# Designing an antibody against a LytTR-type domain protein

A methionine sits on one strand of this binding site, with acidic and basic side chains nearby. The target is an HTH LytTR-type domain-containing protein from Bacteroidota, and the binder is an antibody Fv. Every structure and binding verdict here is computed from a model of the interface, not measured.

Target sequence: MTTDLALEYIRGRACELCYGKEYTIRFRHFVLQPHESRMIDGHNQFFILVEPYCLIRVESATAIFDLSEDKANELEYEHRGTIVLLNQSVFLNHARFIQVIPKICTPCP

Starting design: VH: EVKLVESGGGLVKPGGSLKLSCTASGITFSKYYMSWVRQIPEKRLEWVASINRDGYAYYPDSVKGRFTISRDNVRNILYLQMSSLRSEDTALYYCARDLILDYWGQGTLVTVSS VL: DIVMTQAAFSNPVTLGTSASISCRSTKSVMDSDGDSYLYWYLQKPGQSPQLLIYQASNRFSGVPDRFSSSGSGTDFTLRISRVEAEDVGVYYCAQGYQLPLTFGGGTKLEIK

A model of the two together, with the target as the first chain:
Amino acid sequence: MTTDLALEYIRGRACELCYGKEYTIRFRHFVLQPHESRMIDGHNQFFILVEPYCLIRVESATAIFDLSEDKANELEYEHRGTIVLLNQSVFLNHARFIQVIPKICTPCP
Amino acid sequence: EVKLVESGGGLVKPGGSLKLSCTASGITFSKYYMSWVRQIPEKRLEWVASINRDGYAYYPDSVKGRFTISRDNVRNILYLQMSSLRSEDTALYYCARDLILDYWGQGTLVTVSS
Amino acid sequence: DIVMTQAAFSNPVTLGTSASISCRSTKSVMDSDGDSYLYWYLQKPGQSPQLLIYQASNRFSGVPDRFSSSGSGTDFTLRISRVEAEDVGVYYCAQGYQLPLTFGGGTKLEIK
């Protein structure tokens, strides 16, 4: 997902998740060694994968982003709860996200 | 209340196979990673396997190729198929919820001995 | 793999006093935001492990506030104020920064 599309998606999604208009966004950049798996905590918040690199797998318990040939076409950009990043390449690789954190849980009008 | 109950442990000869089960209740099972962790009495805990909702599995090198984790999301059962067992696989095997291992079962003992 | 190191025993403690348990990792388990992916578990005698502390400083649900954890990067300390008889057991640290998940060897807390 491009960064501009992600920002628009976040506005609608924050309303659905009871974040209202009061939320913080942070740009996150993870650097992964060859074949490294990283775990990140997405509980009580969500992460949107942006500008994805080749050979990066991102998964949570309910969503997967993976473009490898041996997988179904999994293109889910939003991740919550326990998140696993996997560098599927033999090179240093990157995963970029927008992290969305509620300030106050209020319903949208 | 989260409840995890392991079964299927026992005595097995080296080179043999065994299948462990873990029945989960009190959770929406399909919303979580599930894990197996083992412990030699009075020794280190060792992570053995984890699996996502859709069956994508992770293993350490010590068991990769010999152990297979799987799950039945309809019956809420986690499995560990162990093959090519070695004496160093002797341990108490725990079922645990998620990758953060926030809830644990009581364990089932696997003994690999000639 | 990230190796987690703990001393096998703490000094025996008197009920009602404080105890400290140390954990070290061979690689930083801290992300770019300063969050450390370090976990503490307690295994009481005859029981399975239970989660006490997640992400270095957060108490898991139902854990008393006399348990706290400090440190960052590679050096971490679990502190137990006003130790009670039920606190006896083996305390494990673990890293949830990368796979494979790895645990320390455990530190046994004993009461005088």

Numbering is sequential along each chain. Binder residues are labelled heavy or light; all others are the target's. Each trial mutates the current lead, initially the starting design, and is compared with it.

## Trial 1

Problem: Heavy Y56, in CDR-H2, packs against R57. What does heavy Y56R do?

Solution: Predicted binding is about the same, so the lead stays. The arginine forms salt bridges with E59 and E69 but lies close to positively charged R57. Attraction and repulsion may cancel.

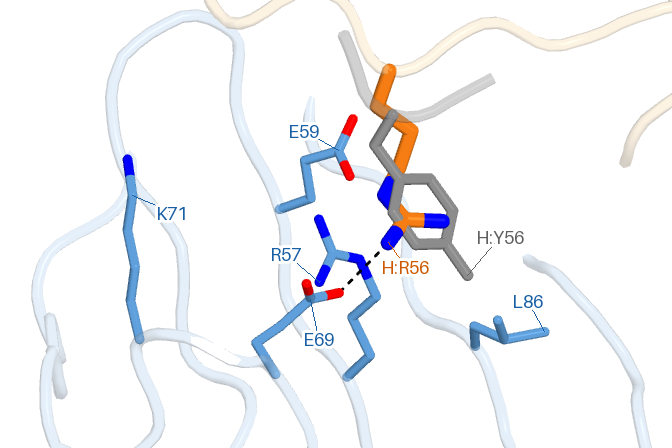
Heavy Y56R near target R57, E59 and E69, with the old side chain gray, the new one orange and target residues blue. Throughout, dashed lines are the polar contacts of just the one model drawn; the text follows the consensus of the predictions, so the two can differ.

## Trial 2

Problem: Heavy D54, in CDR-H2, rests on I64. How does heavy D54L fare?

Solution: It outperforms the lead in silico and replaces it. Leucine packs across T62, A63 and I64, an uncharged patch that probably suits a hydrocarbon better than a carboxylate. Heavy N52 also shifts its hydrogen bonding to the S60 backbone.

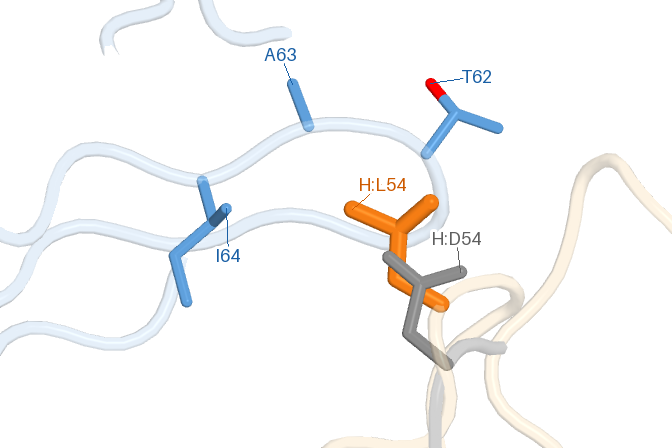
Heavy D54L with target T62, A63 and I64.

## Trial 3

Problem: In the current lead, heavy Y56 packs on I64 and K71 and hydrogen-bonds to E74. What follows from heavy Y56S?

Solution: The mutation is predicted to improve binding and is carried forward. Serine hydrogen-bonds to R57 and E59. A small, neutral hydroxyl can partner both charges, which may be why it gains where arginine does not.

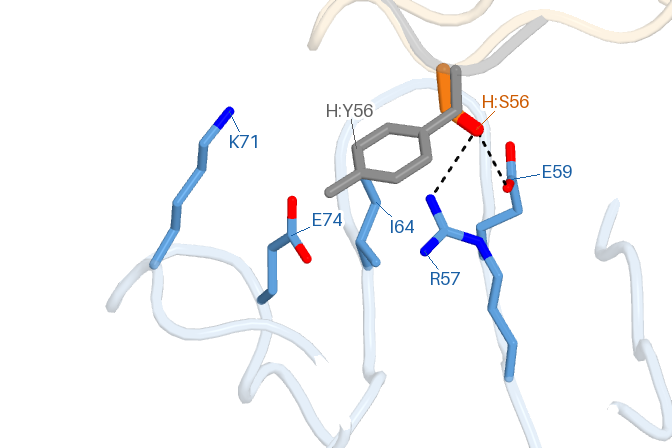
Heavy Y56S with target R57, E59, I64, K71 and E74.

## Trial 4

Problem: Light G96, in CDR-L3, only grazes M39. What is the effect of light G96E?

Solution: The variant underperforms badly in silico and is dropped. No reliable pose emerges, so contacts cannot explain the result. One possibility is the cost of burying a negative charge beside methionine.

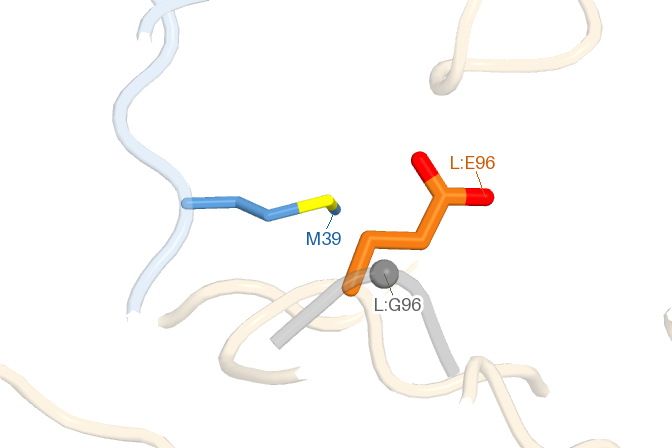
Light G96E with target M39.

## Trial 5

Problem: Light Y37, in CDR-L1, packs on I40 and D41 and hydrogen-bonds to the D41 backbone. How does light Y37W compare?

Solution: It is predicted to impair binding severely, and the lead stands. The model cannot place the antibody with confidence. Tryptophan is bulkier and lacks the hydroxyl, so it may not reproduce tyrosine's fit.

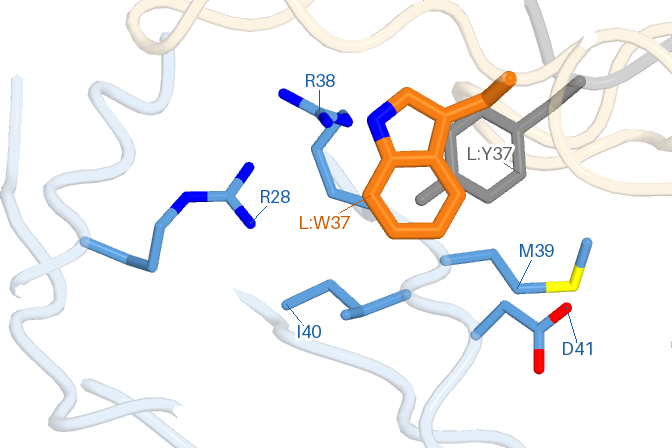
Light Y37W with target R38, M39, I40 and D41.

## Trial 6

Problem: Heavy L54 covers T62, A63 and I64, heavy S56 bonds to R57 and E59, and light G96 brushes M39. What comes of heavy L54E/heavy S56F/light G96Q?

Solution: The trio underperforms by a wide margin in silico and is set aside, with no dependable pose. Returning an acid to the I64 patch and losing the serine hydroxyl are plausible costs, but neither is isolated.

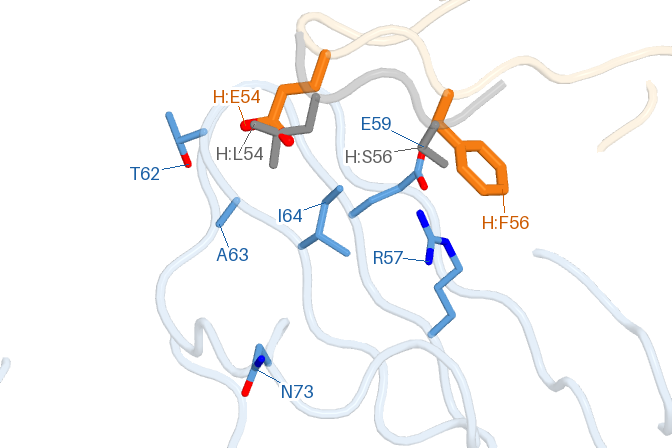
Heavy S56F and L54E with target R57, E59, T62, A63 and I64.

## Trial 7

Problem: Heavy R53, in CDR-H2, contacts A61 and T62. Light D33, in CDR-L1, forms a salt bridge with R28, and light G96 skims M39. What does heavy R53K/light D33H/light G96N do?

Solution: Predicted binding falls sharply, so the lead is kept. Lysine preserves the arginine's contacts and asparagine packs on M39, but histidine touches R28 without a salt bridge. Light Y97 also loses its backbone hydrogen bond to R38. Both losses may contribute, though no single mutation can be blamed.

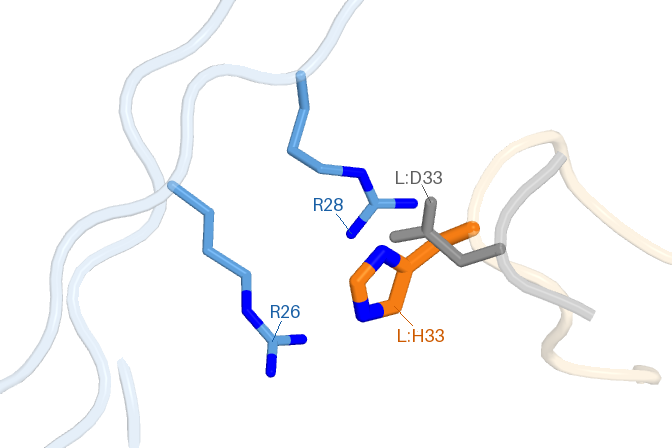
Light D33H with target R26 and R28.

## Trial 8

Problem: Light Y37 lies against I40 and D41, bonding to the latter's backbone. What happens with light Y37Q?

Solution: This is predicted to impair binding greatly and is discarded. Glutamine loses those contacts and merely brushes M39. The light K27 salt bridge to E36 and the light Y97 backbone bond to R38 also disappear. With the tryptophan result, this suggests the position needs tyrosine's particular shape and hydroxyl.

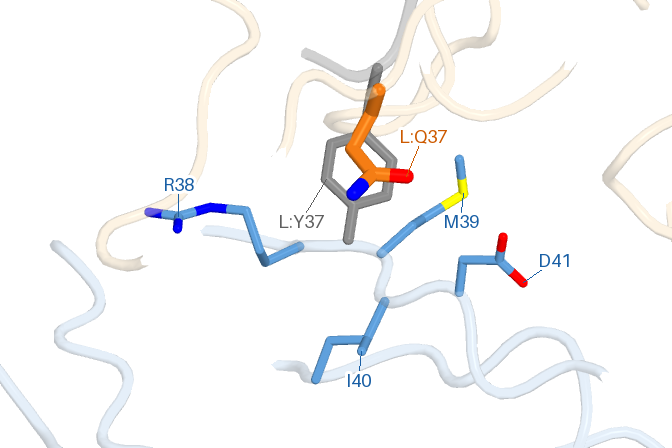
Light Y37Q with target M39, I40 and D41.

## Trial 9

Problem: Light L101, in CDR-L3, packs on M39. How does light L101K fare?

Solution: It strongly underperforms the current lead in silico and is not kept. Lysine hardly reaches M39, and light L99 loses its backbone bond to S37. The methionine probably needs nonpolar cover, which a charged side chain supplies poorly.

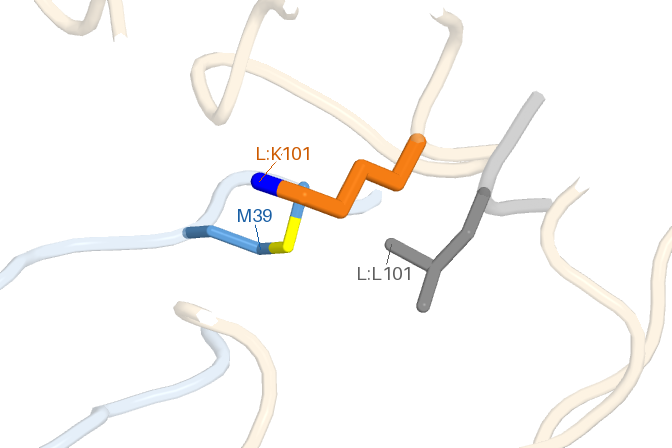
Light L101K with target M39.

## Trial 10

Problem: Heavy Y33, in CDR-H1, hydrogen-bonds to E59 and packs along E59, S60 and A61. Light D33 pairs with R28, and light Q98, in CDR-L3, grazes E36 and S37. What results from heavy Y33D/light D33E/light Q98I?

Solution: The set is predicted to impair binding heavily, leaving the lead in place. No trustworthy pose is found. Swapping a ring for an acid beside E59 could cost packing and add repulsion, but that change is not tested alone.

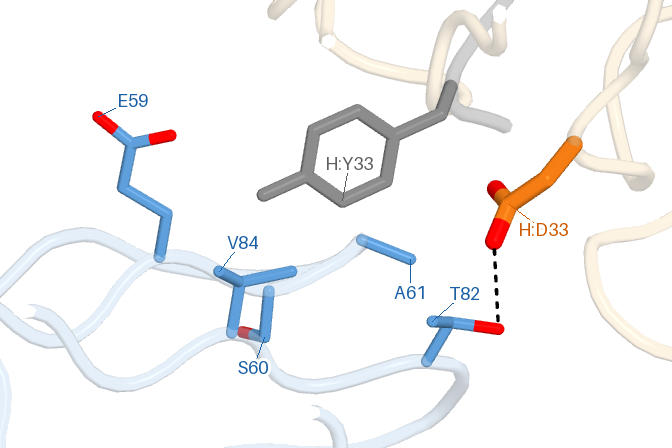
Heavy Y33D with target E59, S60 and A61.

## Trial 11

Problem: Heavy K31, in CDR-H1, just touches A61 and T62. Heavy Y58, in CDR-H2, hydrogen-bonds to E59 and packs on E59 and V84, while light G96 brushes M39. What does heavy K31E/heavy Y58H/light G96Q do?

Solution: The combination outperforms in silico and becomes the current lead. The glutamate stays peripheral, histidine keeps the E59 contacts but loses V84, and glutamine packs on M39. Extra neutral cover for the methionine may help, though the three mutations share the credit. Light G96Q also appears in trial 6, so that poor result cannot rule it out.

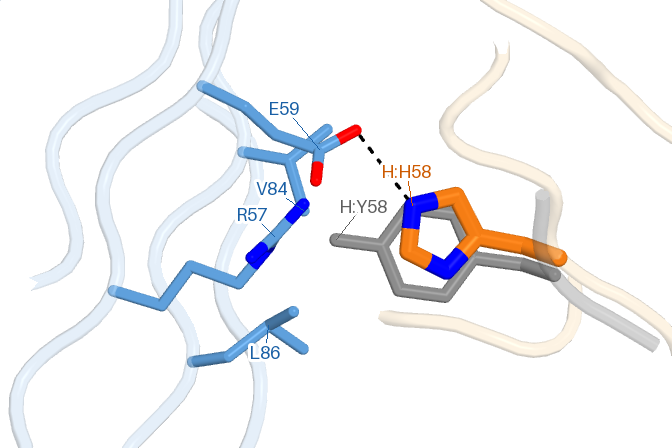
Heavy Y58H with target R57, E59, V84 and L86.

## Trial 12

Problem: Light Y97, in CDR-L3, packs on R38, and its backbone hydrogen-bonds to R38 and the M39 backbone. What is the effect of light Y97E?

Solution: It is predicted to impair binding, and the lead holds. Glutamate gains a salt bridge with R38, but the backbone bond to R38 goes, as does the light K27 bridge to E36. The new ion pair apparently does not repay those losses.

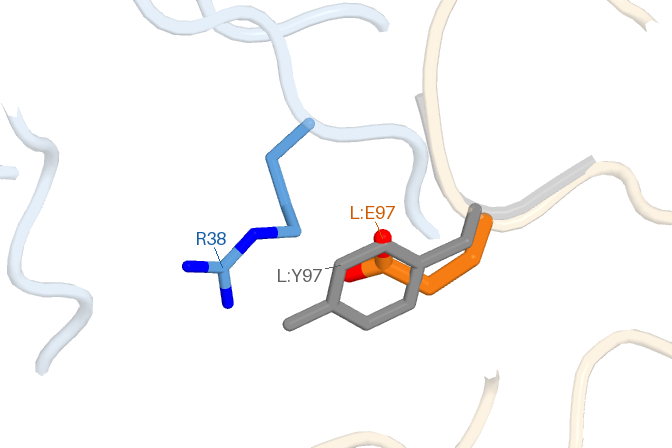
Light Y97E with target R38.

## Trial 13

Problem: Heavy N52, in CDR-H2, bonds to the S60 backbone and packs on A61. Light D31, in CDR-L1, pairs with R28, and light Y97 holds R38 and M39. How does heavy N52G/light D31S/light Y97F compare?

Solution: This variant underperforms in silico and is left behind. Glycine loses the S60 bond, and serine gives up the salt bridge, only grazing F30. Phenylalanine still packs on R38, but without the backbone bond to it. Any of these polar losses could be responsible.

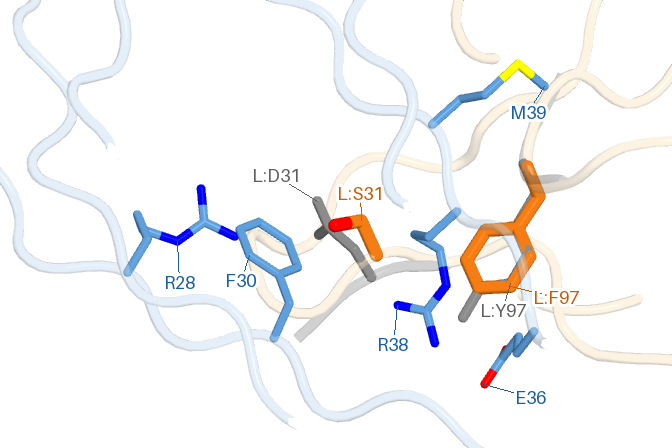
Light Y97F and D31S with target R28, F30, R38 and M39.

## Trial 14

Problem: Light Y97 rests on R38 and bonds through its backbone to R38 and M39. What follows from light Y97R?

Solution: The two designs are about level in silico, so tyrosine stays. Arginine keeps the R38 packing and the M39 bond, but loses the R38 bond and brings like charges together. It also takes over the E36 salt bridge from light K27. That replacement, which glutamate cannot offer, may explain the even result.

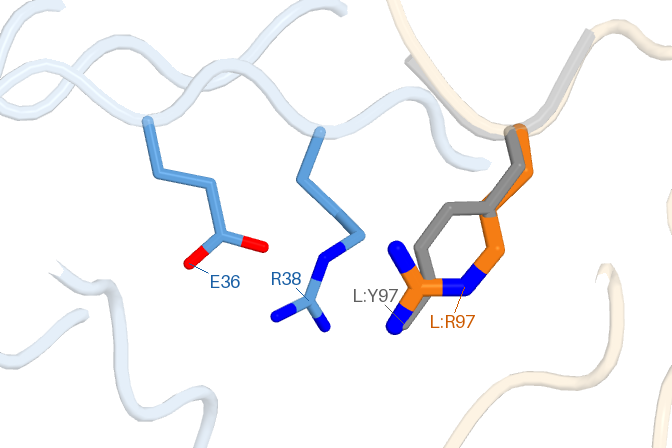
Light Y97R with target E36 and R38.

## Trial 15

Problem: Light D33 packs on R28 and forms a salt bridge with it. What does light D33E do alone?

Solution: Predicted binding is essentially unchanged, and the lead remains. The longer acid bridges to both R26 and R28 with no evident benefit. Either acid seems adequate, which points toward the other mutations as the trouble in trial 10.

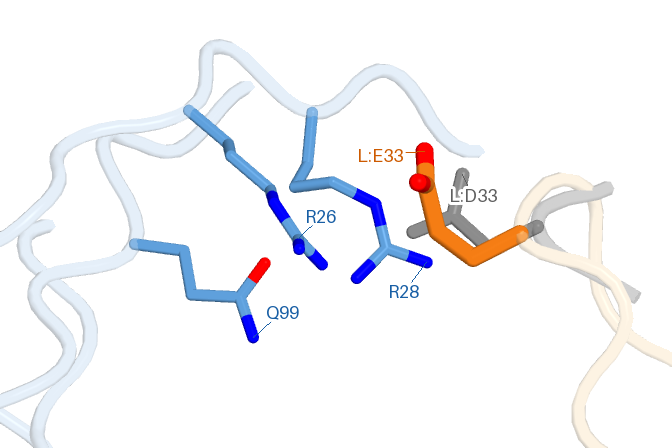
Light D33E with target R26 and R28.

## Trial 16

Problem: In CDR-H3, heavy L99 packs on M39 and T82, and heavy I100 on H43. Light D33 pairs with R28. What comes of heavy L99M/heavy I100P/light D33N?

Solution: The variant is predicted to impair binding markedly and is dropped. Its pose is too uncertain to read. Proline may distort the loop, and asparagine removes a charge facing R28, but their effects cannot be separated from the methionine's.

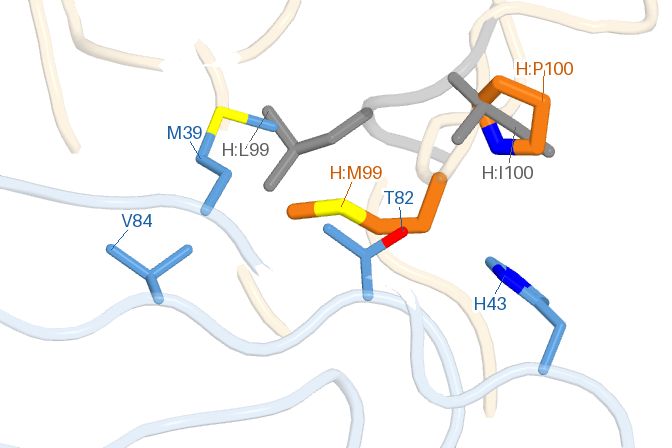
Heavy L99M and I100P, laid onto the earlier design's pose, with target M39, H43 and T82.

## Trial 17

Problem: Heavy Y33 and heavy H58 both hydrogen-bond to E59, with the tyrosine also covering S60 and A61. Light L99, in CDR-L3, packs on M39 and bonds through its backbone to S37. How does heavy Y33A/heavy H58N/light L99A fare?

Solution: In silico it underperforms drastically, so the lead is unchanged. No convincing pose forms. All three side chains shrink, plausibly weakening the hold on E59 and M39 at once.

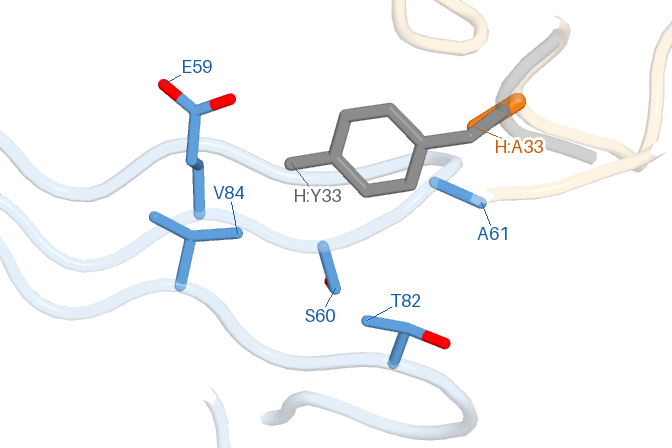
Heavy Y33A, laid onto the earlier design's pose, with target E59, S60 and A61.

## Trial 18

Problem: Heavy Y33 bonds to E59, heavy L54 spans T62, A63 and I64, and light Y97 holds R38 and M39. What happens with heavy Y33D/heavy L54I/light Y97K?

Solution: A large loss of binding is predicted, and the variant is not kept. There is no reliable pose to inspect. Every variant lacking heavy Y33 fares this poorly, which suggests the tyrosine matters, although each carries other mutations.

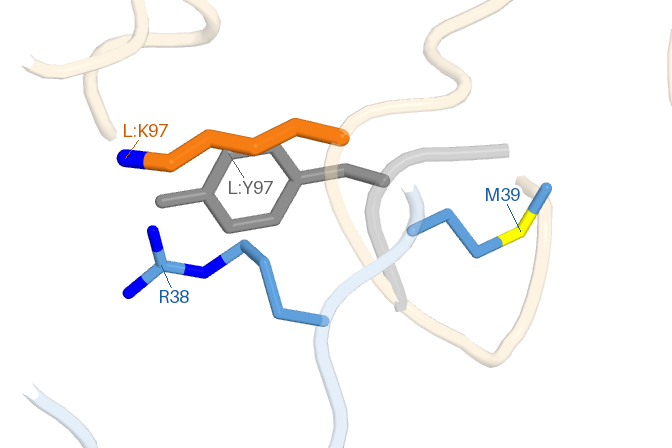
Light Y97K with target R38 and M39.

## The final design

The best design is the lead from trial 11, carrying heavy K31E/D54L/Y56S/Y58H and light G96Q. It far outperforms the starting design in silico, and its interface is modelled with confidence.

Final sequence: VH: EVKLVESGGGLVKPGGSLKLSCTASGITFSEYYMSWVRQIPEKRLEWVASINRLGSAHYPDSVKGRFTISRDNVRNILYLQMSSLRSEDTALYYCARDLILDYWGQGTLVTVSS VL: DIVMTQAAFSNPVTLGTSASISCRSTKSVMDSDGDSYLYWYLQKPGQSPQLLIYQASNRFSGVPDRFSSSGSGTDFTLRISRVEAEDVGVYYCAQQYQLPLTFGGGTKLEIK

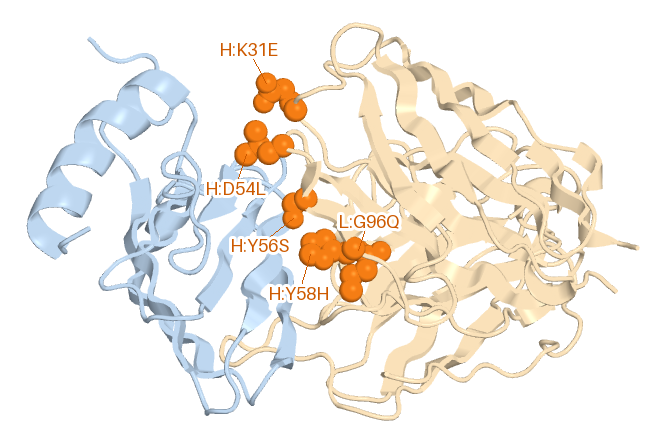
The whole final complex, with the target pale blue, the binder pale orange and side chains that differ from the start as orange spheres.

## What this target wants

The predictions favor uncharged cover around M39, supplied by heavy L99 and light Q96, L99 and L101. Along the same strand, they favor tyrosine at light 37 against I40 and D41, while light Y97 bonds through its backbone to R38 and M39.

Around E59, they favor neutral hydrogen-bonding groups: tyrosine at heavy 33, serine at heavy 56, and histidine or tyrosine at heavy 58. The T62 to I64 patch is best served by leucine at heavy 54. Acids at light 31 and 33 complement R28, although the evidence for needing them comes only from combined mutations.

The predictions argue against glutamate at light 96 or 97, lysine at light 101, and replacing light Y37. Removing heavy Y33 also looks risky. Added salt bridges alone bring no predicted gain in these trials; the clearest gains come from matching a side chain's size and polarity to the surface it faces.